# Fitting a minibinder to a helical protein surface

How can a small protein cover exposed hydrophobic side chains while also accommodating the charged and polar groups beside them? That is the problem posed by a helical site on the homeodomain phBC6A51-type domain-containing protein from the Patescibacteria group.

Target sequence: MKYNPDITTHIVKELVKIPNIRYVCAKIGIDHSTFYRWMSQHHTFFKLVTAALVMGRDNTTDVAEGIIIKRLQNDDYKAAIFWLTHNSSHYATSEQTRRIYMHTKHASEILSETAFSVGPGETAFEVMFDLYERSENILGIEHARKHIEKFVKFMCHGDENLEQIFYASYAEWKAEKTEYEEKEKKAFPDESP

The starting minibinder has 89 residues and meets the site with its fourth and fifth helices.

Starting sequence: MPDPEELLNMNSEERIKVIKEMLENLEPEERDDFADEMVELIKKDKSLLVDTIGAILIVVDELHFEGDVEEAEEFIVLGFDILMKFKSS

The predicted pose of the binder on its target:
């Protein structure tokens, strides 16, 4: 088949619909190698095909986003995760943020495990925090940190940002526990253990 | 020594008492095997994790009160070992 303007127009129209060179070549009956030869030999063909691929990709993205948005309206958890990973700064799409997403997913799996009760009014985080707090009180902050550090690195897959989130969560938990205990003492000042 | 499987049929108060006795009778070289056995039971009933760490903390507190900080530390380490083994399995 020889290169000509009519075949170029047909290829461009099909690529705007489905931006897949192999598929369009098969549909129109053009050898895949012939298509790339035309890309290298004819600058106008190269420019029109490149523009059609960009437009086709943008149109396909719009359709995919529309599908994801419709599934979100039906409480589809997988669609929600996909949307968040591509449209939220907390789940962002850069490689550094993709590494944080992968570690956040592991922390989310740990959090999901702690979402079910391990006892009345307790979670696995509270058990971890209780053990850590007791080791601080007995051994001191620096020594206790050495004991928990291996466990925290394992849970966070060595991600220092996730490790800092763990320790910040512990500090908040301890502050809330202290505040609660002070309120309880004020409410029942005559009670002893 | 009671059959560890019986822990699954006990309430929290009973578990803590039995586990505390187990901990008090452990030789140092038996602690890793104890941790492995407890993790297998905890997989069957996750509420046992709370009772196991609770019993460990009671032993830690008693040892600390008696001034045996080094032995209290060994039981703190056992608590973290159980958490690590459970999460890694």

All structures here are computed, and every verdict on binding is a prediction from a modeled interface, not a measurement. Each candidate is compared with the reference, meaning the best design so far. Substitutions are always in the binder, and residues numbered above 100 always belong to the target.

## The contact face of helices 4 and 5

What happens with V50Q/I76Y/S88L? On helix 4, V50 rests against the target's V118 and V127, while on helix 5, I76 meets S135 and L139, and S88 meets F154. Predicted binding is greatly reduced, and no reliable bound arrangement emerges. A polar glutamine among valines or an oversized tyrosine could be responsible, but their effects cannot be separated.

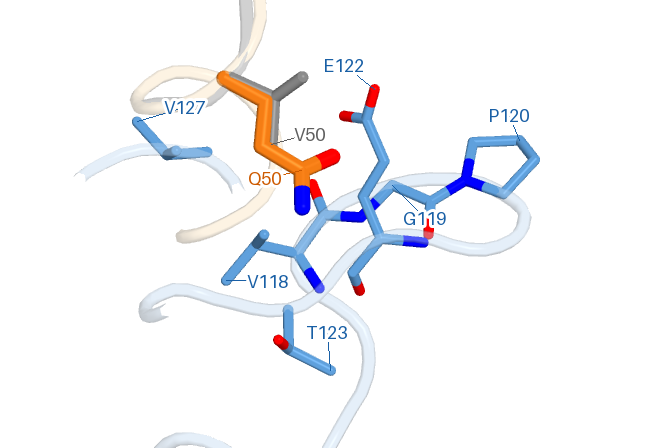
V50Q overlaid on the reference pose near target V118 and V127, with the old side chain gray, the new one orange and target residues blue. The close-ups each come from a single predicted structure, whose polar contacts are dashed; only those that persist from model to model count as bonds in the text.

How does L57I/E73D/M84K fare? L57 lies against the target's D130, L131 and R134. E73 touches L139 and hydrogen-bonds to H143 and H147, and M84 contacts F151 and F154. This candidate has sharply reduced predicted binding and cannot be placed with confidence. Aspartate may be too short to reach the histidines, and lysine may bring an unwelcome charge to the aromatic patch.

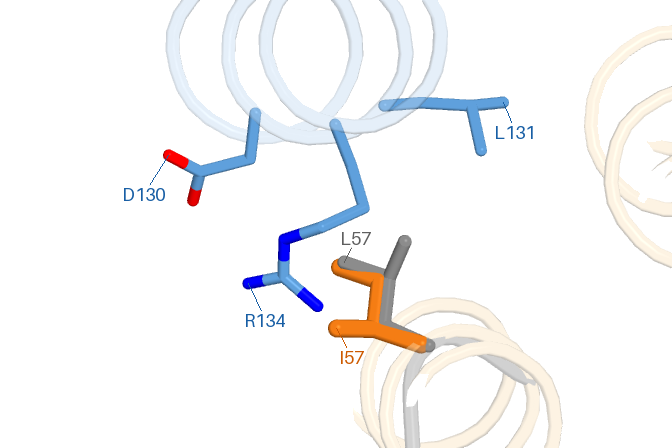
L57I overlaid on the reference pose beside target D130, L131 and R134.

What about L57V/I76L/M84K, which alters the residues facing L131 and its neighbors, S135 and L139, and F151 and F154, respectively? Predicted binding is again far lower, with no dependable pose. M84K is shared with the previous candidate and so is a suspect, although reshaping the other two side chains could also loosen the packing.

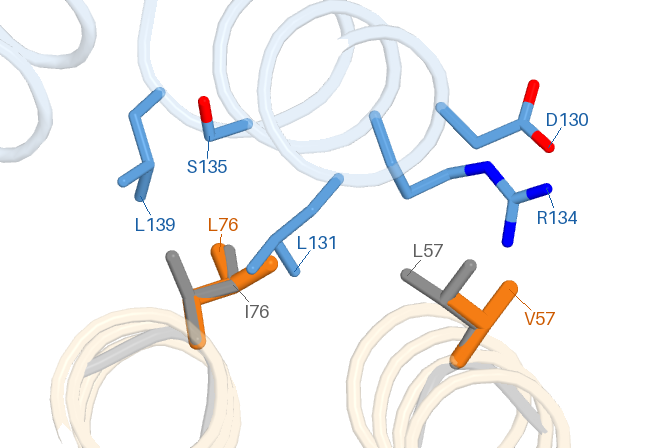
I76L and L57V overlaid on the reference pose near target L131, R134, S135 and L139.

## Helix 4 and the start of helix 5

What does I53G/G54R/F65A do? Of these helix 4 residues, only I53 has a steady partner, the target's V127. Predicted binding is improved, and this candidate becomes the reference. G53 only grazes V127, R54 forms a salt bridge with E122, and A65 has no lasting contact. Elsewhere, I76 loses touch with L139. The new charge pair might help, or removing bulk might let the helix settle better, but no single substitution can take the credit.

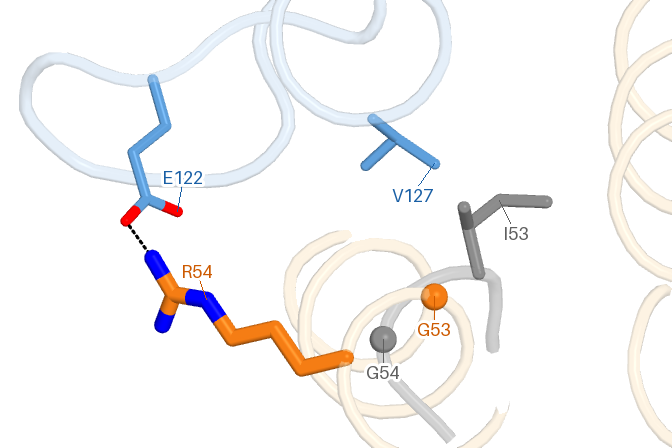
I53G and G54R with target E122 and V127.

How does the new reference respond to V50T/G53D/E73V? V50 sits against V118 and V127, G53 skims V127, and E73 contacts L139 and bonds to the target's H143 and H147. A large reduction in predicted binding follows, and the complex is too uncertain to read contacts from. Valine cannot make glutamate's side-chain hydrogen bonds, and the other substitutions put polarity beside hydrophobic V127, so either change could be costly.

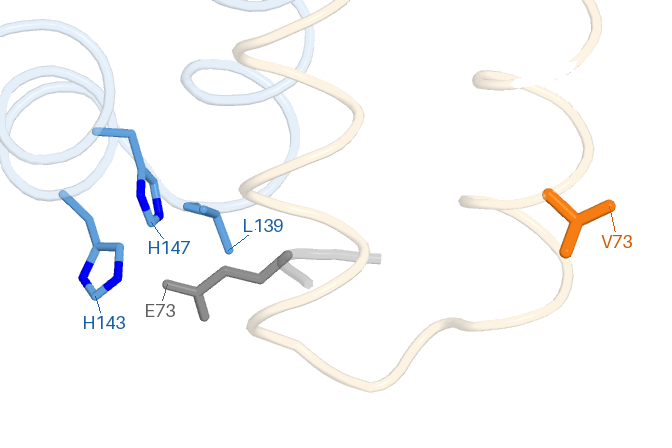
E73V overlaid on the reference pose near target L139, H143 and H147.

Does V69I make a difference at the start of helix 5, where valine only brushes the target's I138 and L139? Predicted binding is essentially unchanged, so the reference stays. The longer isoleucine does settle against I138, but that contact apparently adds little.

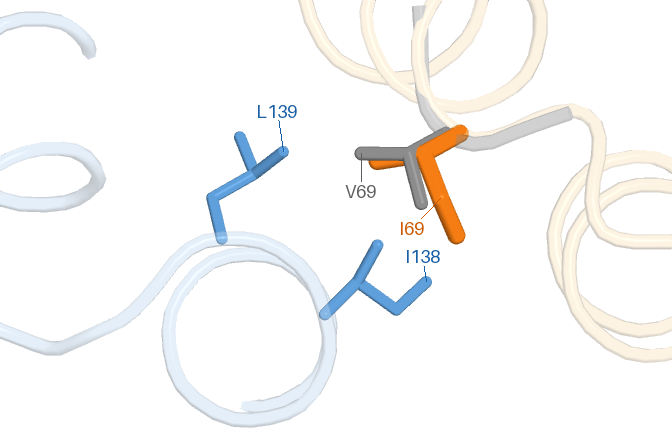
V69I beside target I138 and L139.

## Around the target's arginine and aromatic patch

What comes of R54A/V60L/M84I? R54 pairs with E122, V60 lightly touches I138, and M84 lies against K150, F151 and F154. The candidate leaves predicted binding about the same. The salt bridge disappears, L60 reaches I138, and I84 keeps only F151. Elsewhere, V50 shifts to T123 and I76 regains L139. Gains may offset losses, or the bridge to E122 may be worth little.

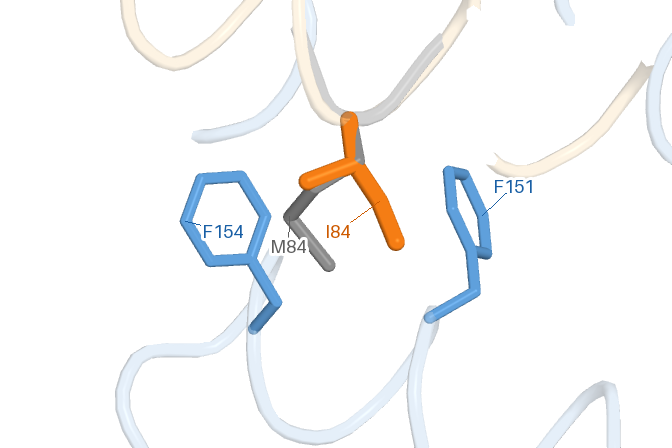
M84I near target F151 and F154, with the old binder overlaid on the new pose.

How do the aromatic substitutions L57Y/L83W/S88Y compare? L57 contacts D130, L131 and R134, L83 nestles among V127, M128 and F151, and S88 just reaches F154. Predicted binding drops steeply, and no trustworthy pose is found. Rings can suit hydrophobic surfaces, but at least one of these probably exceeds the available space.

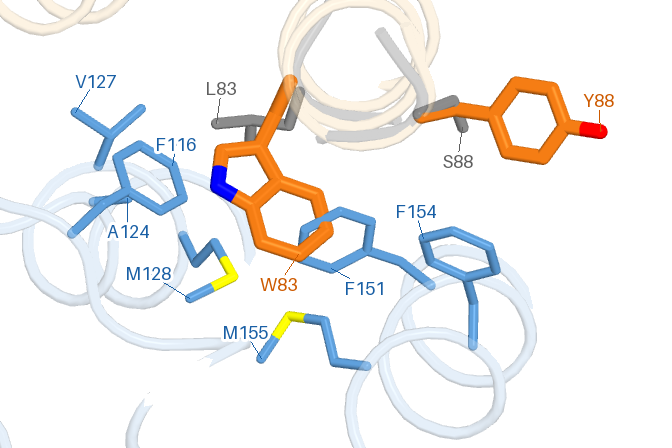
L83W and S88Y overlaid on the reference pose near target V127, M128, F151 and F154.

What is the effect of D61Q, at a helix 4 aspartate that lies against the target's R134 and forms a salt bridge with it? This substitution alone greatly reduces predicted binding. Q61 makes only glancing contact with R134, and new contacts from the binder's K87 to F116 and M155 do not compensate. Glutamine is polar but neutral, which suggests that the negative charge is what counts here.

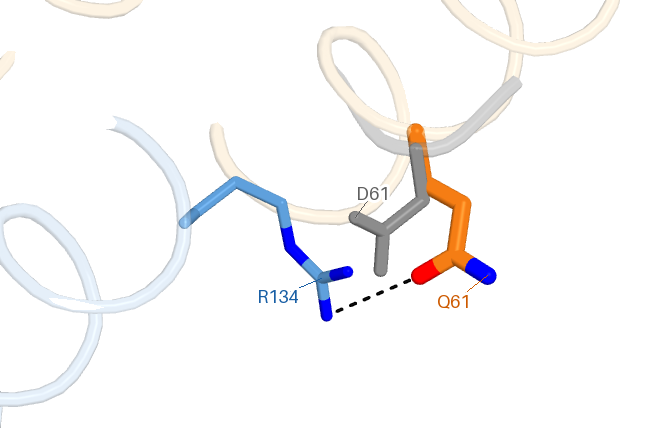
D61Q beside target R134.

## The ends of the helices and their surroundings

Where does K46P/H64A/S88A lead? K46 and S88 have faint contacts with V118 and F154, respectively, and H64 leans on I138. Predicted binding holds about level. P46 has no steady partner, A64 still meets I138, and A88 rests on F154. The original side chains at these peripheral positions seem dispensable.

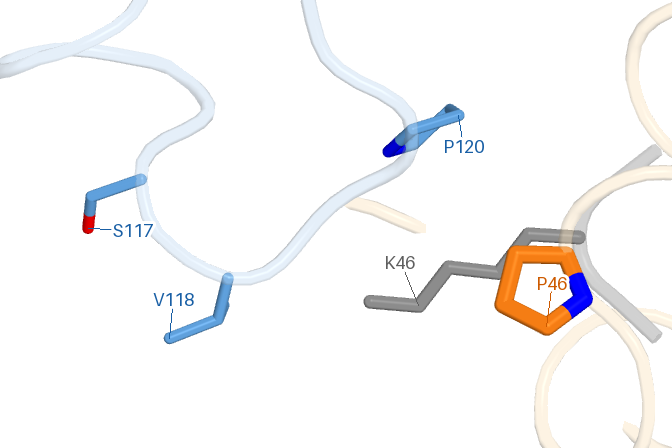
K46P near target S117, V118 and P120.

What follows from E6D/L57I/E71K? Neither E6 on helix 1 nor E71 on helix 5 steadily touches the target, whereas L57 meets D130, L131 and R134. There is no appreciable change in predicted binding. I57 keeps the same partners, although the R54 bridge to E122 is lost. Isoleucine thus appears acceptable here, shifting suspicion for the earlier L57I/E73D/M84K result toward its other substitutions.

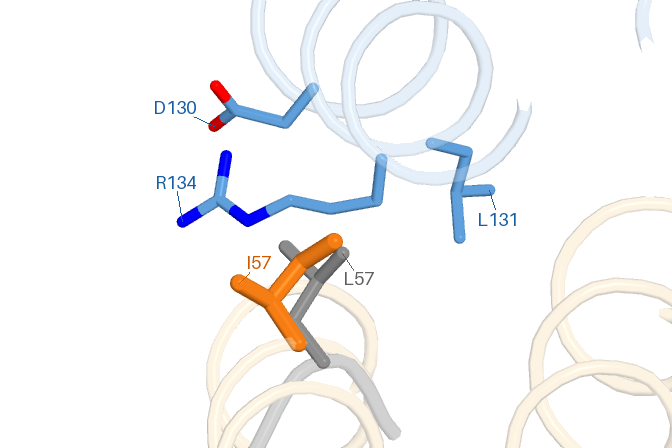
L57I with target D130, L131 and R134.

Does D68N matter, in the loop between helices 4 and 5, where aspartate has no regular target contact? Predicted binding is effectively unchanged. N68 also stays clear of the target, K87 picks up M155, and the R54 bridge again disappears. That bridge looks much less important than the one made by D61.

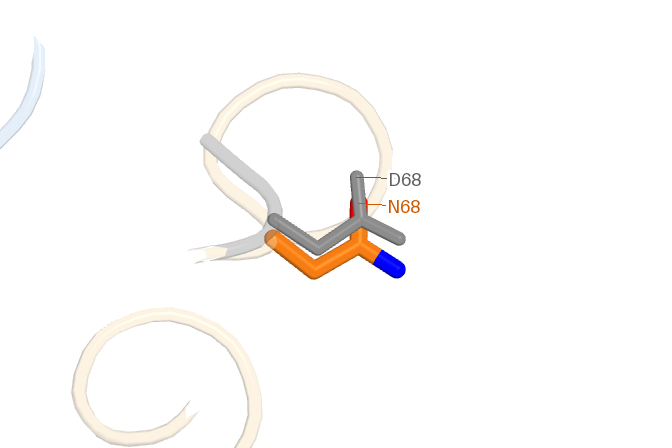
D68N, with no target residue close enough to be drawn.

## The hydrophobic face of helix 5

How does I76Y/L83V/M84L perform? In the reference, I76 touches S135, L83 meets V127, M128 and F151, and M84 meets K150, F151 and F154. Predicted binding is severely reduced, leaving no credible bound model. Both candidates containing I76Y fare this way, so tyrosine may crowd the target helix. A smaller residue at 83 could also leave a gap.

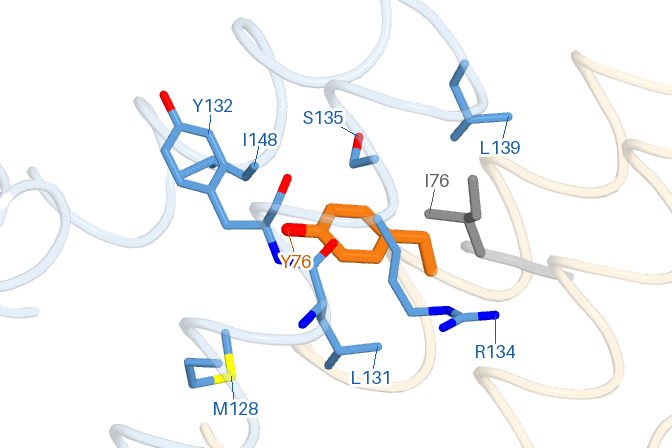
I76Y among target residues including L131, Y132, S135 and L139.

What does L83F do on its own, at the leucine facing V127, M128 and F151? It improves predicted binding and is carried into the reference. F83 keeps those partners and adds L131. Elsewhere, V50 moves to T123 and A124, K46 reaches G119, and R54 loses its bridge. The flat ring probably fills this hydrophobic hollow more completely than leucine. Tryptophan may be too large and valine too small, though neither is tested alone.

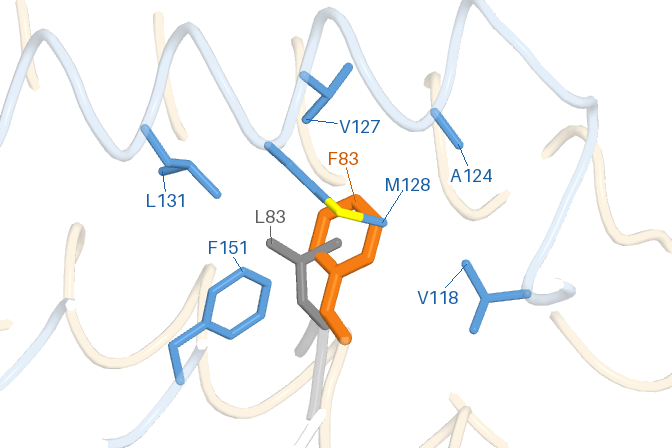
L83F among target V127, M128, L131 and F151.

And M84Q next door, where methionine now lies against F151 and F154? Predicted binding is reduced. Q84 touches the same rings, with some contacts shifting elsewhere. Glutamine has a similar reach, but its amide probably gives up favorable interactions with water without finding a hydrogen-bond partner. This fits the suspicion about lysine and the apparent tolerance of isoleucine at this position.

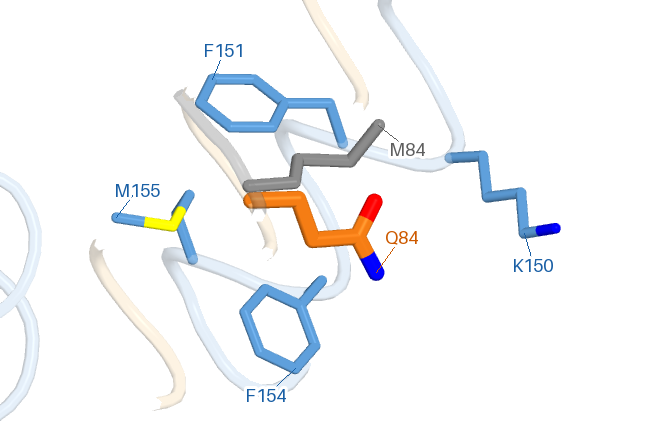
M84Q near target K150, F151, F154 and M155.

## The flanks of the interface and helix 2

What results from M22W/V60I/S88A? M22 on helix 2 has no stable target contact, V60 now rests on R134, and S88 grazes F154. Predicted binding is improved, making this candidate the reference. W22 remains without a target partner, I60 still meets R134, and A88 still only skims F154. The contacts do not explain the gain, and it cannot be assigned to one substitution.

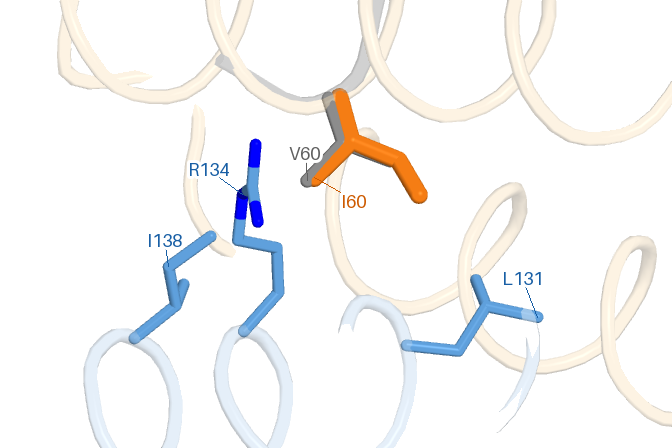
V60I near target L131, R134 and I138.

## The interface as a whole

The best design overall combines I53G/G54R/F65A, L83F and M22W/V60I/S88A. Its predicted binding is greatly improved over the start, and its interface is modeled with confidence.

Final sequence: MPDPEELLNMNSEERIKVIKEWLENLEPEERDDFADEMVELIKKDKSLLVDTGRAILIVIDELHAEGDVEEAEEFIVLGFDIFMKFKAS

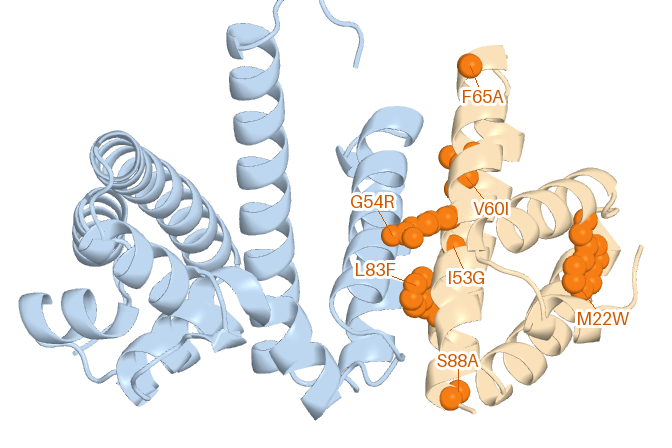
The final complex, with the target pale blue, the binder pale orange and side chains that differ from the start as orange spheres.

The predictions favor a close-fitting hydrophobic face. On the binder, phenylalanine at 83 spans the target's A124, V127, M128, L131 and F151, alongside the untested F80. Position 84 suits a nonpolar side chain such as methionine against F151 and F154. Leucine or isoleucine fits at 57, and the best design retains V50 and I76.

Beside that face, the predictions favor aspartate at 61 to pair with the target's R134. Glutamate at 73, reaching H143 and H147, also looks worth keeping, although that evidence comes from combined substitutions. Binder positions 46, 64, 68 and 69 are more forgiving, alanine is acceptable at 88, and the R54 salt bridge appears optional.

The clearest things to avoid are neutralizing position 61 and making position 84 polar. With less certainty, the predictions also discourage polar residues at 50 and 53, tyrosine at 57 or 76, tryptophan or valine at 83, and bulky side chains at 88.